Minibinder replacements against bacterial ATP synthase subunit delta

An asparagine stood out at this site on the delta subunit of bacterial ATP synthase: a polar side chain among leucines and phenylalanines, on a helical surface edged with charges. All structures and binding outcomes described here were computer predictions, not measurements.

Target sequence: MTNPVTRRYASALSELATEASCFDNVVADLRGMAALLNESPALKTTLTNPGFMRDERKAVLGAVVDKGGLHAISRNFLFLLVDNNRMGVFTEILSSLEALYDEQTGRVRAEVTSASPLDDAALEQLKTHLLSVTGKKEVILETQVDPELIGGIVTRVGDLVFDGSIQTQLRLIRQKLLNQETPAEA

Starting binder sequence: DMEGPTLEEAIEKKKYYERKLAEAIASGASKKEINFYRAKAANYDSWVLLLKKDREIKKEESGEENEEQ

The two are predicted to dock like this:
């Protein structure tokens, strides 16, 4: 069962960060923490496992946040999660916060996977097309190279997945995001 | 310092550092001292806001559980 508490924490944090004009900083800080947790399984286990004493978890967190120079709202939020034994849902909270951040800034995120690095012209063409079709203010392209990928490139926009050449994808993305055709002709 | 304050503690500390800041400005204290008190006041202000939201979230959780009775 999905716990709505994660969305409530994200909403509360977004309101505070927006009022303090530091939403960019807070998102960056929490993304940095998430990256650190992914790189260090020992750190992740220490901070999320309630089998460790609360004081131990807070001491470890203190060392990390002091070294990282986090914004006070980011730092205090992380300590609040440890105090409440809720670091285990940190990743869900961050995902909800990122969605609020993207919505507020008029951004759309697209993941592009290809067998080899795409040139800048192809990336700019896709970015420009996504901006035109979505009407958003900014597109964030997150690129990945998967040498085992067969058949061109894969683009993910939200729940939608597009496959094929860049020209084919531009046509399919337009059709799907405008939601006007049931059958695709590509 | 490693433990987060209670809401009541955060409110008290916020008031204390806001007063120290006002006193430092009025007495012409150094920029370093003024910036120290300003940073502390801002820190506890953020705690007050976070802890108020946390209390609201916890009340909503308790209310949902009680409604099932």
């Amino acid at each position: 069962m999905t716990n709505p508490v994660t969305r409530r924490y994200a909403s509360a944090l977004s309101e505070l960060a927006t009022e303090a004009s530091c939403f960019d900083n807070v998102v960056a800080d929490l993304r940095g923490m998430a990256a650190l947790l992914n790189e260090s399984p020992a750190l992740k286990t220490t901070l999320t496992n309630p089998g460790f004493m609360r004081d131990e978890r807070k001491a470890v967190l203190g060392a990390v946040v002091d070294k990282g120079g986090l914004h006070a709202i980011s730092r205090n939020f992380l300590f609040l999660l440890v105090d409440n034994n809720r670091m285990g849902v940190f990743t869900e909270i961050l995902s909800s916060l990122e969605a609020l951040y993207d919505e507020q800034t008029g951004r759309v995120r697209a993941e592009v996977t290809s067998a080899s690095p795409l040139d800048d012209a192809a990336l700019e063409q896709l970015k420009t097309h996504l901006l035109s079709v979505t009407g958003k203010k900014e597109v964030i392209l997150e690129t990945q190279v998967d040498p085992e990928l067969i058949g061109g490139i894969v683009t993910r926009v939200g729940d939608l997945v597009f496959d094929g050449s860049i020209q084919t994808q531009l046509r399919l993305i337009r059709q799907k995001l405008l939601n006007q055709e049931t059958p695709a002709e590509a | 310092d490693m433990e987060g304050p209670t809401l009541e503690e955060a409110i008290e500390k916020k008031k204390y550092y806001e007063r120290k800041l006002a006193e430092a400005i009025a007495s012409g204290a150094s920029k370093k001292e003024i910036n120290f008190y300003r940073a502390k006041a801002a820190n506890y202000d953020s705690w007050v806001l976070l802890l108020k939201k946390d209390r609201e979230i916890k009340k909503e959780e308790s209310g949902e559980e009680n409604e099932e009775q």

The 69-residue binder lay against the target mainly through its second helix, where N43, S46 and W47 hydrogen-bonded to that asparagine, the target's N76. Each mutant was made from the best design so far, the incumbent, and compared with it. Replacements always refer to binder residues.

L50->V shortened a second-helix leucine that packed against the target's L16, N76 and F77. The mutant was expected to be a far weaker binder, and no reliable pose emerged. Valine probably could not reach far enough into this largely hydrophobic patch, and it also suits helices less well.

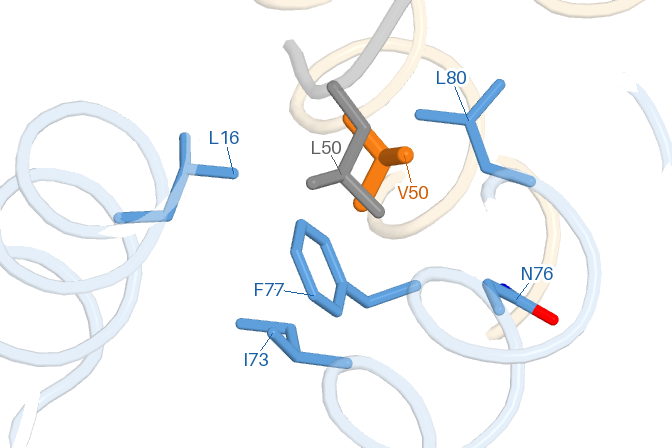
L50->V, with the old side chain in gray, the new one in orange, and target residues including L16, N76 and F77 in blue. Throughout, dashed lines are the polar contacts of just the one model drawn; some don't hold up in repeat predictions, and the text doesn't count them.

S46->Q + E61->Q changed a serine hydrogen-bonded to target N76 and a glutamate that lay on target V5 and formed a salt bridge with R86. A weaker binder was expected. Q46 rested on target I73 instead, Q61 kept V5 but only hydrogen-bonded to R86, and binder N43 lost its backbone bond to N76. Either loss of polar pairing could have been responsible.

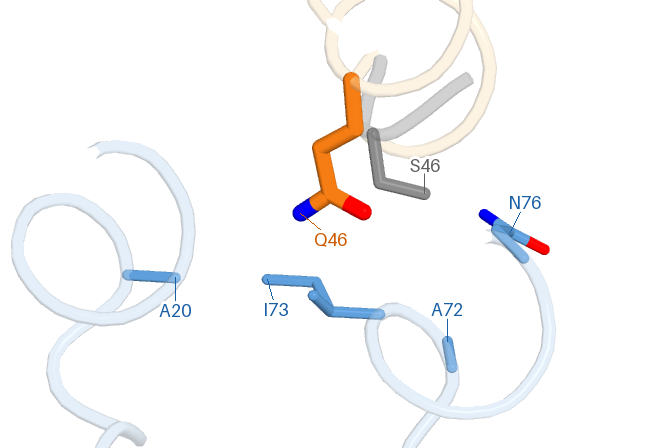
S46->Q beside target A20, A72, I73 and N76.

L51->A + K53->R replaced a leucine that grazed target L80 and a lysine that lay over target A12 and paired with E15. This mutant was expected to bind far more weakly and could not be placed with confidence. Arginine kept the charge, so its bulkier tip or the trimmed leucine may have been the problem.

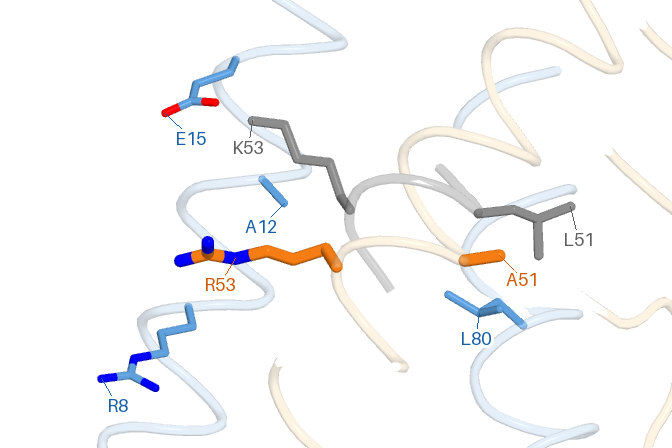
L51->A + K53->R near target R8, A12, E15 and L80.

L50->E + I57->E put acids in place of the leucine on target L16, N76 and F77 and the isoleucine on target R8 and Y9. The expectation was a much weaker binder, with no dependable pose. Burying charge where hydrophobic side chains had packed was a likely cost.

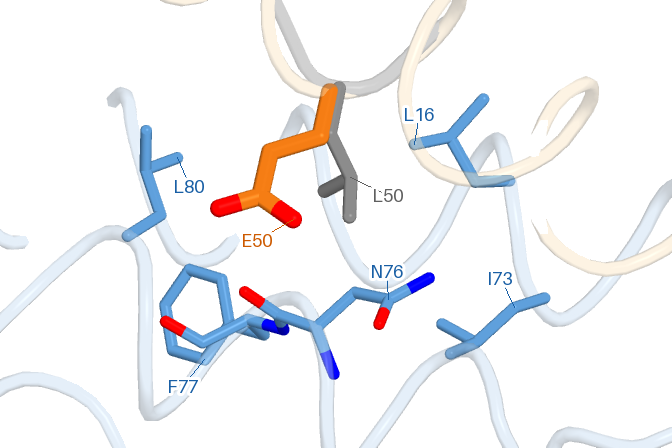
L50->E, laid onto the incumbent's pose, among target L16, I73, N76, F77 and L80.

D1->Q + W47->Y altered the first residue, which had no lasting target contact, and the tryptophan that bonded to target N76 and packed on N76 and F79. The pair was expected to make a weaker binder. Q1 stayed free, while Y47 still leaned on N76 but lost the hydrogen bond and F79. Binder D54 gained packing on target Y9, apparently too little to make up for the smaller ring.

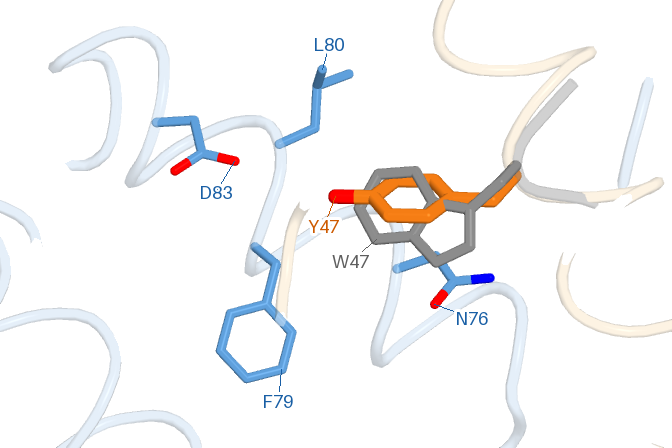
W47->Y beside target N76, F79, L80 and D83.

E3->D shortened an acid in the N-terminal loop that lay on target K58, close to the like-charged target D55. Expected binding hardly moved. D3 formed a salt bridge with that lysine but remained near D55, so the repulsion presumably persisted.

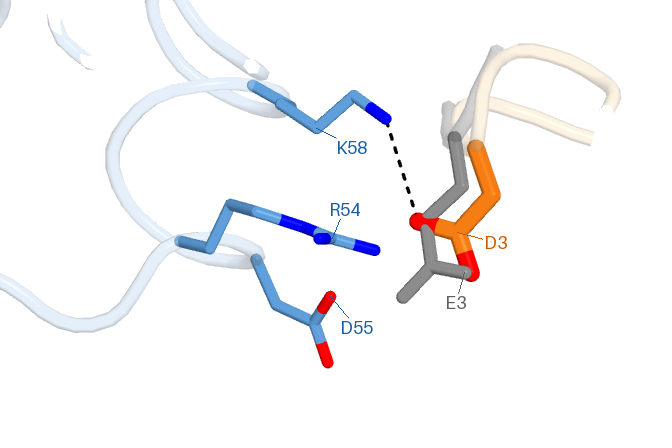
E3->D near target R54, D55 and K58.

K58->A removed the binder's own K58 side chain, which hydrogen-bonded to target N84. That alone was expected to give a far weaker binder. No trustworthy pose remained, suggesting that the lysine helped anchor this end of the helix.

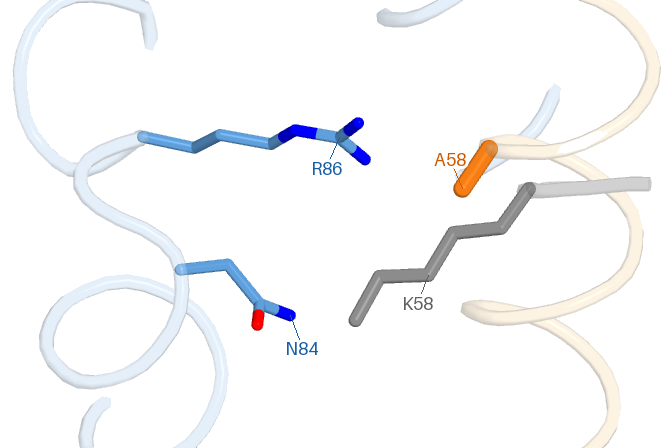
Binder K58->A near target N84 and R86.

W47->Q + E64->V replaced the tryptophan on target N76 and F79 and a glutamate paired with target R8. The result was expected to be a weaker binder. Q47 only brushed N76, and V64 made no lasting contact. Lost aromatic packing, the lost salt bridge or both could explain the decline.

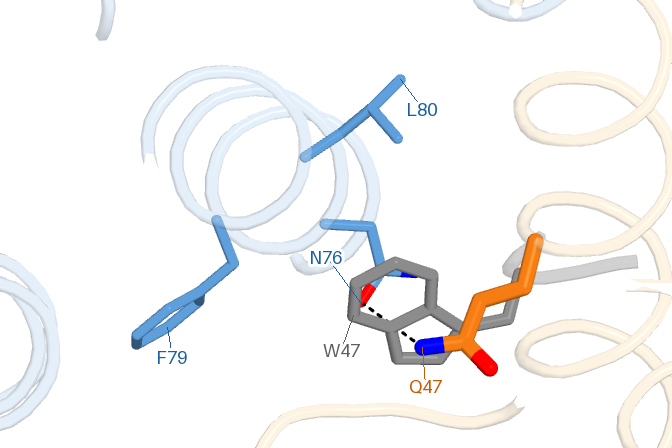
W47->Q beside target N76, F79 and L80.

K31->Q changed a second-helix lysine with no steady hold on the target. The mutant was expected to bind about as well as the incumbent. Glutamine likewise stayed clear of the interface, which probably explained the tolerance.

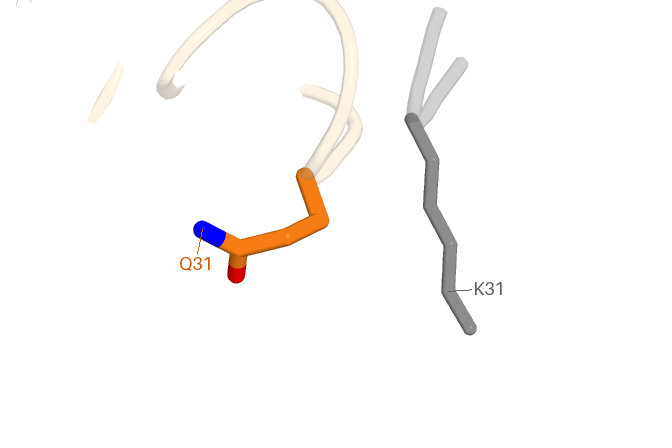
K31->Q, with no target residue near enough to draw.

G4->V + S27->A changed a loop glycine that skimmed target K58 and D83 and a first-helix serine away from the interface. This mutant was expected to be a stronger binder and became the incumbent, carrying both replacements forward. V4 packed on target F79, L80 and D83, while A27 made no steady contact and binder W47 lost its hydrogen bond to target N76. The new hydrophobic packing was the likelier source of the gain, though neither replacement was tested alone.

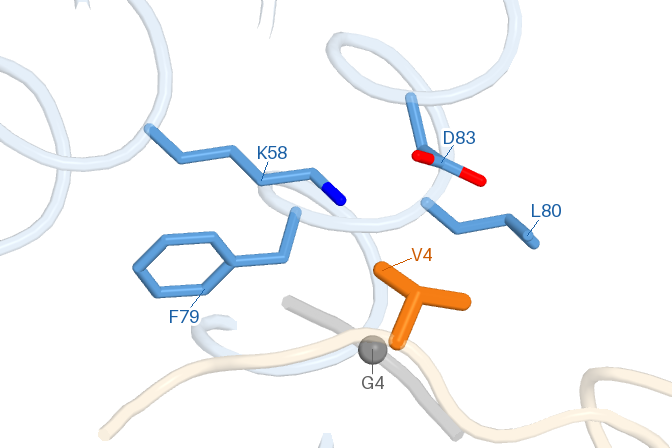
G4->V among target K58, F79, L80 and D83.

L49->F enlarged a second-helix leucine that packed on target L16. A stronger binder was expected, and the mutant took over as incumbent. The ring spread across target A12, E15 and L16, and binder S46 also settled against L16. A broad, flat side chain seemed to cover this surface more fully.

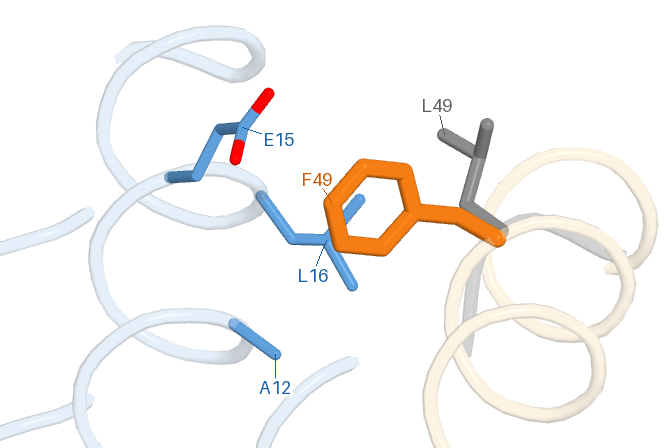
L49->F against target A12, E15 and L16.

N43->L + L50->H replaced an asparagine bonded to target N76 and the leucine on target L16, N76 and F77. Expected binding fell steeply, and no convincing pose was found. Leucine could not supply the side-chain hydrogen bond, and histidine brought polarity into a greasy patch; either may have hurt.

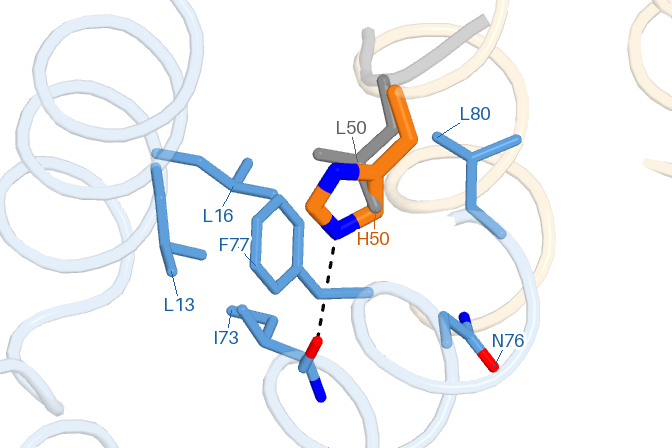
L50->H among target L13, L16, I73, N76, F77 and L80.

E64->L replaced a glutamate that, in this incumbent, no longer held steadily to the target. The mutant was expected to be neither a stronger nor a weaker binder. L64 merely brushed target P4, apparently too far out to matter.

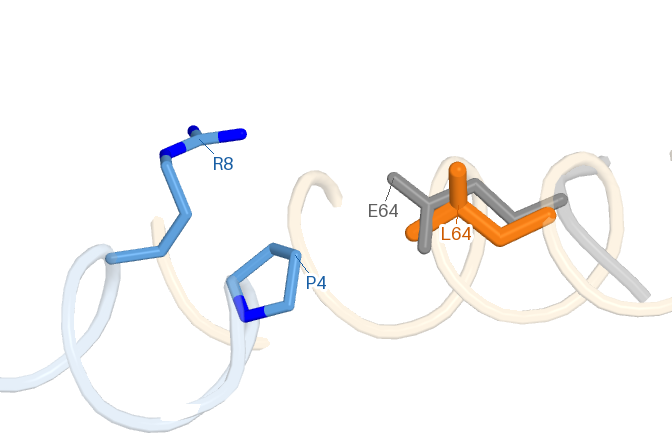
E64->L near target P4 and R8.

N43->L + F49->E changed the asparagine bonded to target N76 and the ring over target A12, E15 and L16. Together they were expected to yield a far weaker binder. L43 only grazed target A72, R75 and N76, and E49 kept just L16. Binder S46 slipped off L16, although L50 gained target L80. Beyond the lost bond and packing, an acid near target E15 was probably unfavorable.

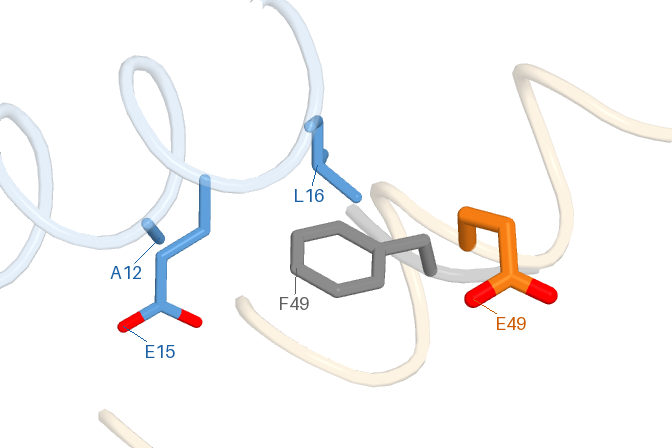
F49->E beside target A12, E15 and L16.

L51->R replaced the leucine that grazed target L80. Binding was expected to stay about level, so the incumbent stood. R51 packed on L80 and formed a salt bridge with target D83. Binder W47 gained target F79 and L80, while V4 traded L80 for target K58. Why the added contacts brought no gain was unclear.

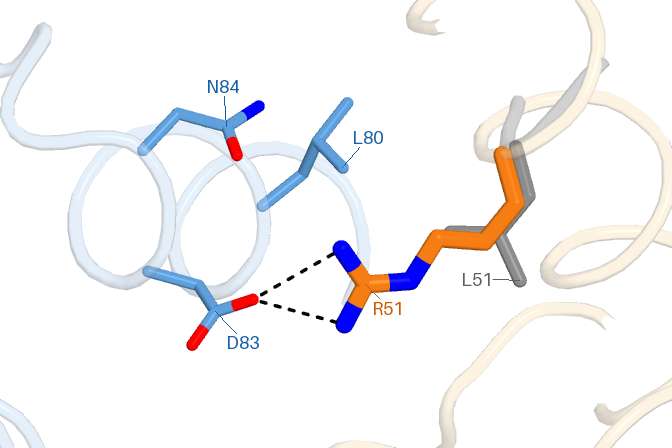
L51->R near target L80, D83 and N84.

L51->N + K58->L changed that same leucine and the binder lysine bonded to target N84. The mutant was expected to be a much weaker binder. N51 had no lasting contact and L58 barely reached target R86, although binder W47 picked up target L80 and I57 picked up V5. The earlier alanine result pointed to the lost lysine as the probable cause.

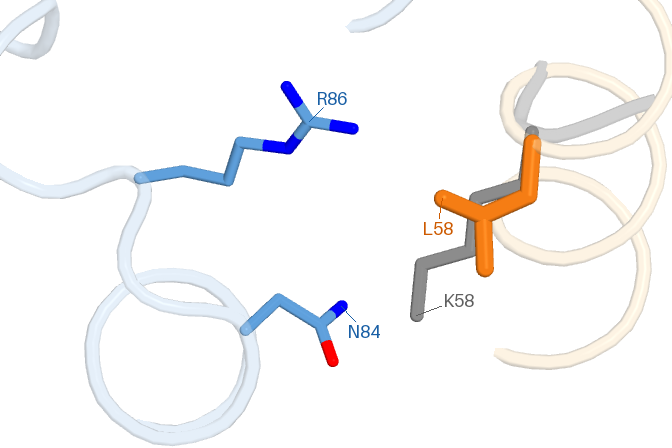
Binder K58->L near target N84 and R86.

F49->L + L50->F swapped the ring over target A12, E15 and L16 with the leucine on target L16, N76 and F77. A far weaker binder was expected. L49 kept only L16, whereas F50 additionally reached target L13, I73 and L80. Binder K53 lost its salt bridge to target E15, and E61 left target V5. Besides undoing the gain at 49, the swap may have wedged in too much bulk and shifted the helix.

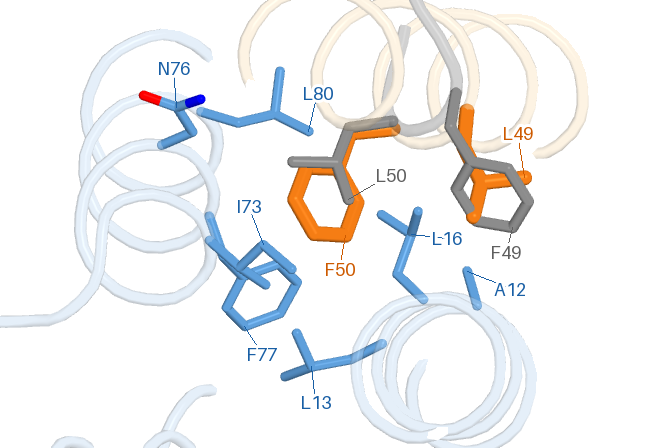
F49->L + L50->F among target A12, L13, L16, I73, N76, F77 and L80.

S46->F + E60->Q replaced the serine that touched target L16 and bonded to N76, and a glutamate paired with target R8. Expected binding was essentially unchanged, and neither was kept. F46 gave up the bond but packed on target L16, A20, H71, A72 and I73, while Q60 lay against R8 and hydrogen-bonded to it. Added packing may have offset the weaker polar pairing.

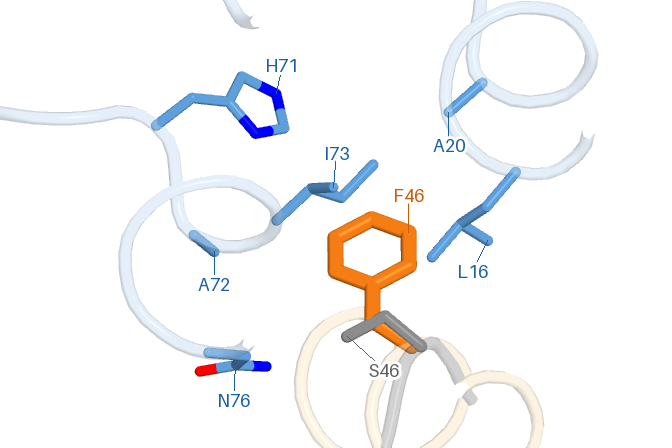
S46->F among target L16, A20, H71, A72, I73 and N76.

The best design overall carried G4->V + S27->A + L49->F. It had a confidently modelled interface and was expected to be a far stronger binder than the start.

Final binder sequence: DMEVPTLEEAIEKKKYYERKLAEAIAAGASKKEINFYRAKAANYDSWVFLLKKDREIKKEESGEENEEQ

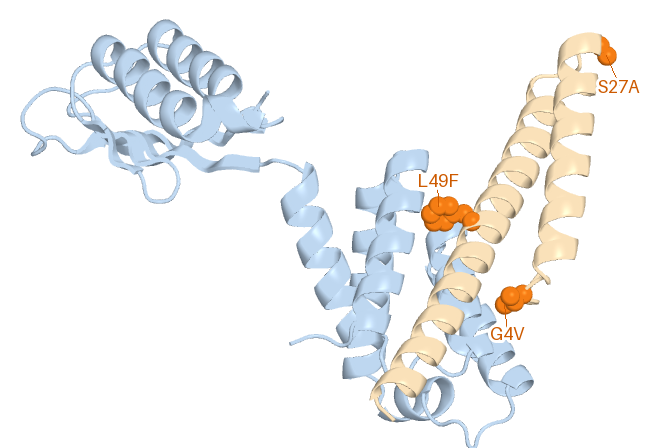
The final complex, with the target in pale blue, the binder in pale orange and the side chains that differ from the start as orange spheres.

The predictions favored a hydrophobic center on the binder's second helix: leucine at 50 against target L16 and F77, and phenylalanine at 49 across target A12, E15 and L16. They also favored lysine at 58 for target N84. Less certainly, because these changed only in pairs, they favored valine at 4 on target F79 and L80, asparagine at 43 and tryptophan at 47 around target N76, and isoleucine at 57 on target R8 and Y9. Binder K53 and E61 supplied charges opposite to target E15 and R86, while D54, never varied, bonded to target Y9 and N84.

Positions 3, 31 and 64 tolerated their single replacements, as did 51 with arginine. The predictions argued against shrinking L50 or making K58 nonpolar, and mutants with a polar or bulkier residue at 50, or an acid at 49 or 57, also fared badly. Extra contacts alone did not reliably improve predicted binding.